Engineer: The target is H/ACA RNA-protein complex protein Gar1, from Thermoprotei.

Target sequence: MRRLGKVIRAKGRKIIVKATFAPRINQIVYGYDLNPIGRIADVFGPVNSPYVSVLLNVNVNGTKYLGRYLFIKPGFRHRR

Starting binder: MTKEEVKREQGLSDAKYDSIASEVRNVVRRDDLSDDMVAMLVYDAAAQGISPSSPGFVRRRAPGAQ

The two are predicted to dock like this:
């Protein structure tokens, strides 16, 4: 797992992560428990420290993740 | 984060803050961009010495997002 960043805001079905890199749209996001919690919906702000909006799965309470690190799987798609 | 906190921490006038905030709203173009998020983005731009309209800012959005 690659560490994405910490959750700084949670509202409705979206949470905002302050990341250290710009991830790809629609990547699956995992909680600190390594369970899938949602997908990347938007990336905006400074390229070296962007804000990342995550659209949560329907069963997920976003406030549970405030102040916690979230993760994505490493990219292996450059094999060609 | 608030406008007044950003102004104090980054040494910005009202005019300078509003100018950077206007650029942020134009580049990011989210209908749901709260004043709190705008303040954080202005803080980042000022702290890093980068313009929100420069290549130092990124915007990517999922297809079909509002």

Analyst: All structures and outcomes here come from a structural model, so they are plausible predictions that remain untested.

Engineer: What does G56->D do in the binder's loop?

Analyst: It is predicted to bind more weakly, so the starting design remains the parent. Both residues make a backbone hydrogen bond with target V47, leaving the loss unexplained.

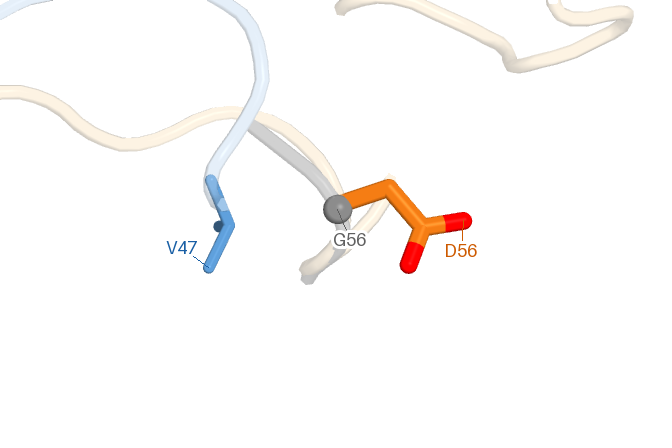
G56->D beside target V47, with the old side chain gray, the new one orange and target residues blue. Here and below, any dashes link polar atoms that lie close in one sampled model; the text counts only contacts that most of the models share.

Engineer: What about R30->Q + F57->L + R60->H?

Analyst: Computed binding goes down sharply, and the binder can't be placed reliably. In the parent, loop residue R30 pairs with target D42, and F57 rests against target G45 and P46. Strand residue R60 hydrogen-bonds to the backbone of target A22, P23 and V43. Any of the three changes could be responsible.

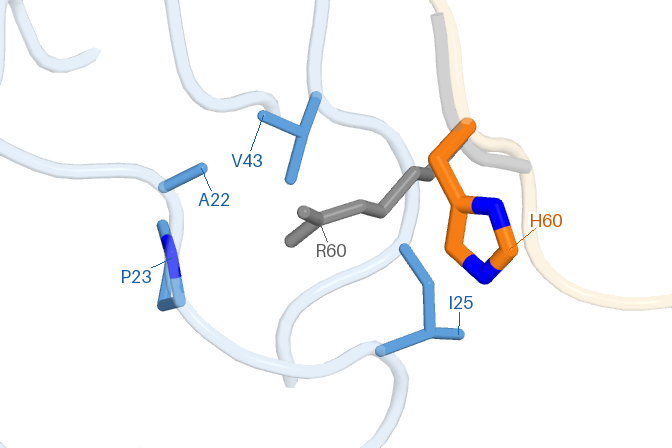
R60->H with target A22, P23, I25 and V43.

Engineer: And R30->K alone?

Analyst: Predicted binding is essentially unchanged, and the parent stays. Like arginine, lysine forms a salt bridge with target D42, lies against F44 and sits near the like-charged K14. Either long, positive side chain seems to serve.

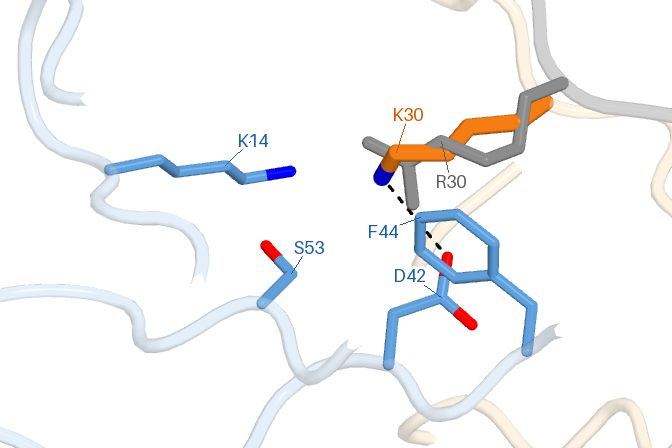
R30->K with target K14, D42, F44 and S53.

Engineer: How does D32->T + G56->F + R61->L fare?

Analyst: It is a poorer predicted binder and is set aside. Loop position 32 still just grazes target K14, F56 keeps the backbone bond to target V47, and strand residue L61 settles against target D42. Meanwhile, binder R59 loses its salt bridge to D42, and binder R30 leaves target F44. Those losses may matter, but can't be traced to one change.

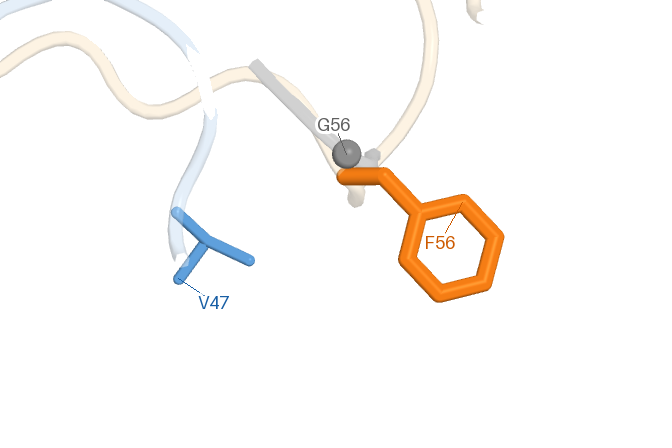
G56->F beside target V47.

Engineer: What happens with D36->N, in the third helix?

Analyst: The modelled interface deteriorates, so D36 stays. Aspartate forms a salt bridge with target R9, whereas neutral asparagine finds no lasting partner. Binder M40 also loses R9, and binder R60 loses its bonds to target A22 and P23. The negative charge probably helps anchor this helix.

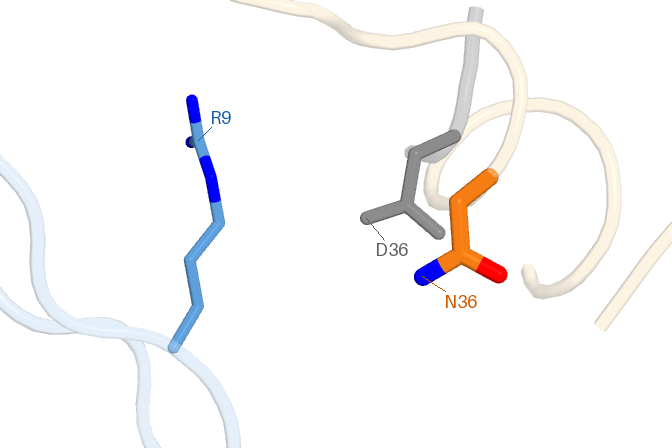
D36->N beside target R9.

Engineer: What about R30->K + Y43->R + A46->V?

Analyst: This design is predicted to bind more tightly and becomes the parent. K30 keeps its pairing with target D42. In the third helix, R43 hydrogen-bonds to target Y51, where the binder's tyrosine had no stable contact, while position 46 stays off the target. Binder A62 loses some contact with target A41. Since R30->K alone makes little difference, the new hydrogen bond is a plausible contributor, though it isn't isolated.

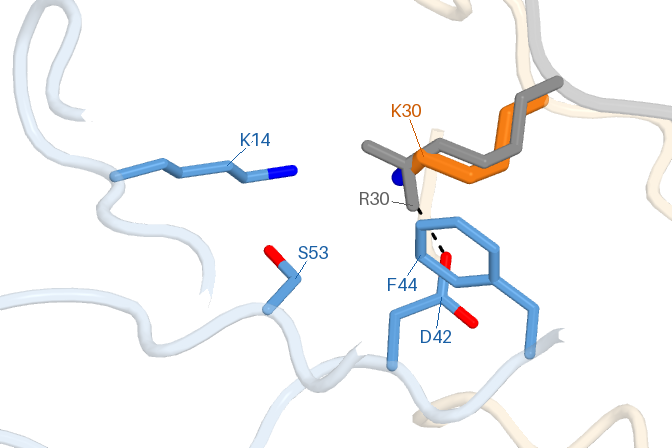
R30->K with target K14, D42, F44 and S53.

Engineer: What does M40->I + L41->I + F57->V give?

Analyst: A much poorer predicted binder with no dependable placement, so none of it is kept. The parent's M40 lies across target I8, R9 and Y51, its L41 meets target F44 and Y51, and its F57 covers target G45 and P46. The replacements all branch near the backbone, which may spoil the fit or strain the helix, but their effects can't be separated.

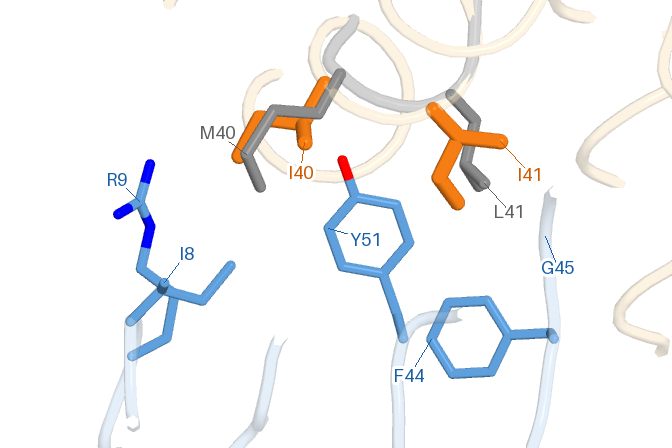
M40->I + L41->I laid onto the parent's pose, with target I8, R9, F44, G45 and Y51.

Engineer: How does G56->D do on this parent?

Analyst: Computed binding goes up, making this the new parent. The backbone bond to target V47 persists and binder R60 loses its bond to target A22, so the contacts offer no reason for the gain. The same change hurts the starting design, suggesting that its effect depends on the surrounding sequence.

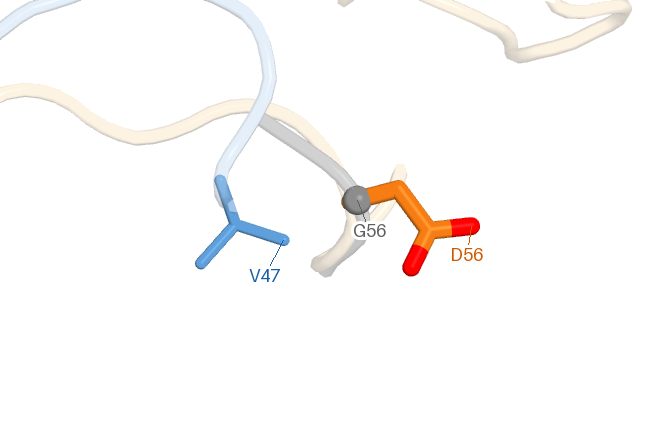
G56->D beside target V47.

Engineer: And V58->L, in the same loop?

Analyst: It is predicted to bind worse, so valine stays. Leucine keeps the contacts with target F44 and V47 and the backbone bond to G45, and also reaches V43. Valine may better suit an extended backbone here, though the contacts don't show that.

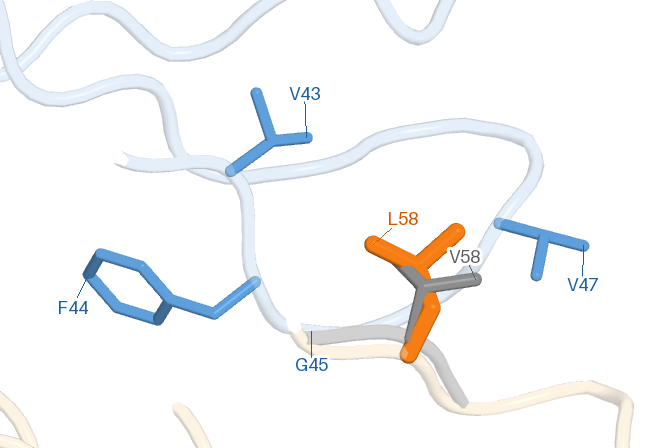
V58->L with target V43, F44, G45 and V47.

Engineer: What about D32->Y?

Analyst: The modelled interface deteriorates badly, and the change is dropped. In this parent, D32 forms a salt bridge with target K14. Tyrosine instead lies against target I16 and F44 and hydrogen-bonds to D42, while binder K30 loses F44. The ring apparently can't make up for the lost charge pair and the disturbed neighbour.

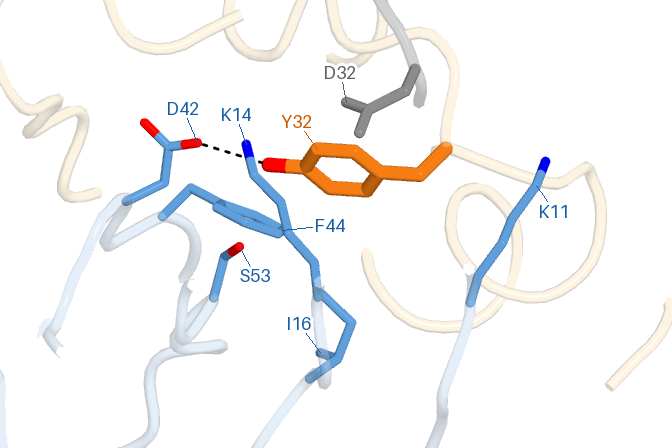
D32->Y with target K14, I16, D42 and F44.

Engineer: What does A62->G do, near the binder's tail?

Analyst: Computed binding holds about level, and the parent stands. Glycine gives up alanine's side-chain contact with target A41 but keeps the backbone bond, and binder R60 regains target A22. The methyl group seems dispensable.

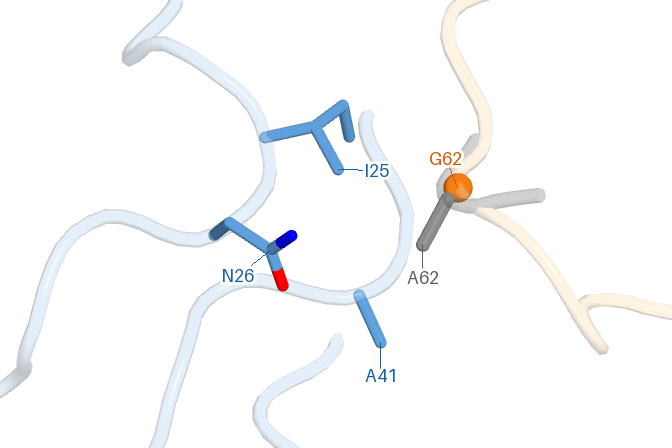
A62->G with target I25, N26 and A41.

Engineer: And L33->M?

Analyst: That design is predicted to bind more weakly and isn't kept. This loop leucine only brushes target F44, and methionine makes no consistent contact. Leucine may help shape the loop, but so faint a contact explains little.

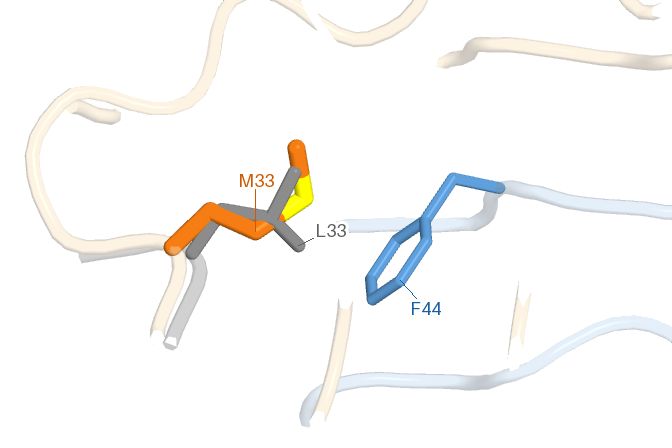
L33->M near target F44.

Engineer: How about A45->L + D56->G + R60->T?

Analyst: Computed binding goes down steeply, leaving the parent in place. Helix position 45 stays off the target, G56 keeps its backbone bond to target V47, and T60 retains target I25 and V43. The larger shift is elsewhere: binder K30 loses target D42 and F44, binder D32 reaches F44 but nears the negative D42, and binder R29 approaches the positive target K14. These mismatched charges may be costly, though no single change can be blamed.

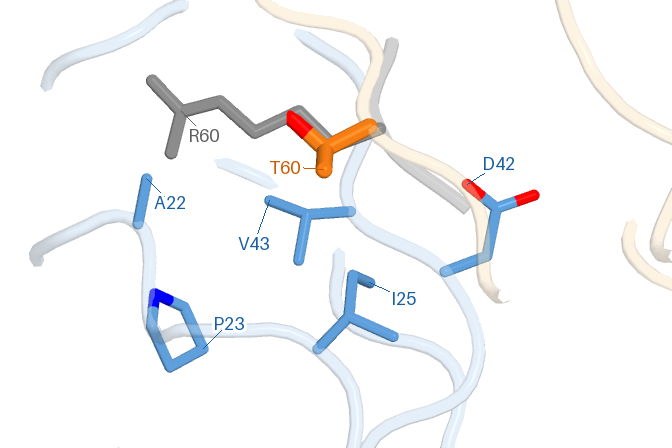
R60->T with target A22, P23, I25, D42 and V43.

Engineer: And A45->L by itself?

Analyst: It is a better predicted binder and takes over as parent. Neither residue has a lasting target contact, yet binder L33 now rests against target F44, and binder V58 and R60 both engage target A22. Leucine may act indirectly, by adjusting the binder's own fold. This suggests that the previous design's loss involves its other changes.

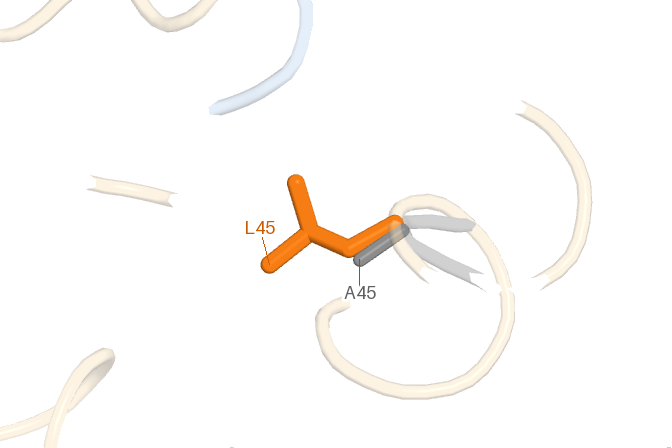
A45->L, with no target residue near enough to draw.

Engineer: What happens with D36->T + M37->P + R61->N?

Analyst: It is predicted to bind far worse and is discarded. T36 trades the salt bridge with target R9 for contact with F44 and Y51. P37 meets target R9, abandoning methionine's place against I16, F44 and Y51. N61 hydrogen-bonds to target D42, while binder R29 replaces K30 as that residue's charge partner and binder D32 drifts near it. The helix seems to shift, perhaps distorted by proline, though the changes act together.

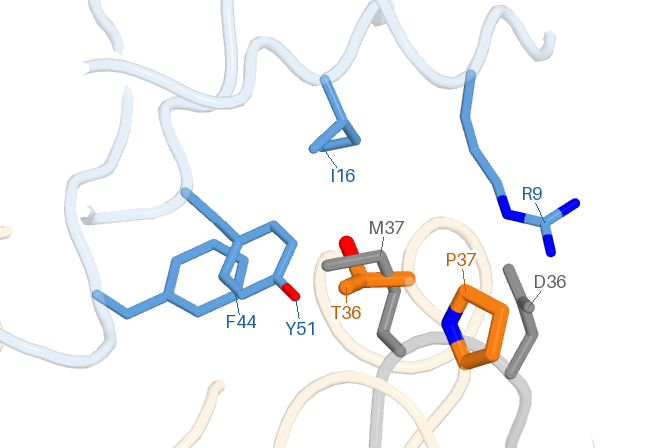
M37->P + D36->T with target R9, I16, F44 and Y51.

Engineer: What about L41->F?

Analyst: The modelled interface deteriorates severely, and the binder's position becomes uncertain, so leucine stays. It fits against target F44 and Y51, where a bulky ring probably lacks room.

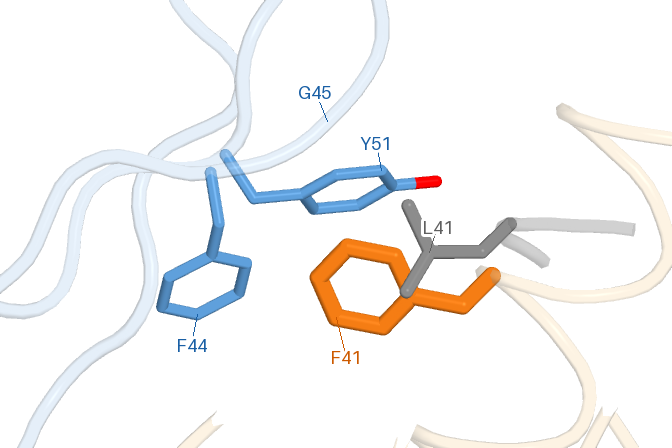
L41->F with target F44, G45 and Y51.

Engineer: Which design is best overall?

Analyst: The one carrying R30->K + Y43->R + A45->L + A46->V + G56->D. It is predicted to bind far more tightly than the start, with a confidently modelled interface.

Final binder: MTKEEVKREQGLSDAKYDSIASEVRNVVRKDDLSDDMVAMLVRDLVAQGISPSSPDFVRRRAPGAQ

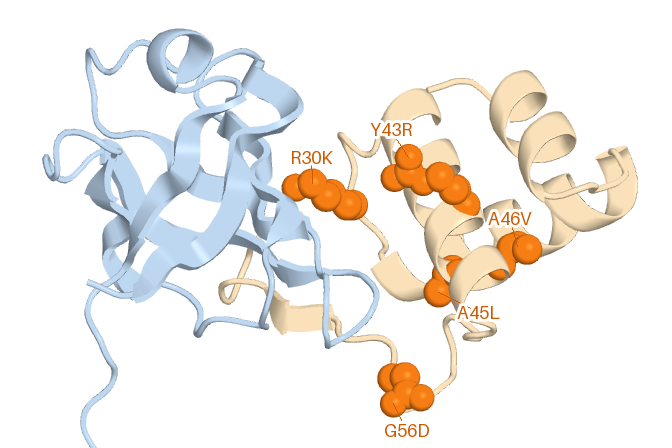
The final complex, with the target pale blue, the binder pale orange and side chains that differ from the start as orange spheres.

Engineer: What does this target want from a binder?

Analyst: The predictions favor well-fitted hydrophobic side chains around target F44 and Y51, supplied by binder V28, L33, M37, M40 and L41. Around them sit complementary charges: binder D36 for target R9, D32 for K14, D44 for K18, and K30 and R59 for D42. Binder R43 and D44 also hydrogen-bond to target Y51.

Binder residues 56, 58, 60 and 62 make backbone bonds with target V47, G45, V43 and A41, respectively. There, valine is preferred to leucine at 58, and glycine is tolerated at 62. Away from the target, leucine at binder position 45 helps.

The predictions argue against aromatic rings at binder positions 32 and 41, and against neutralizing D36. Replacing M37, M40, F57 or R60 looks risky, though that evidence comes only from combined changes. Added contacts don't guarantee better predicted binding, and a change such as G56->D needs judging in each parent.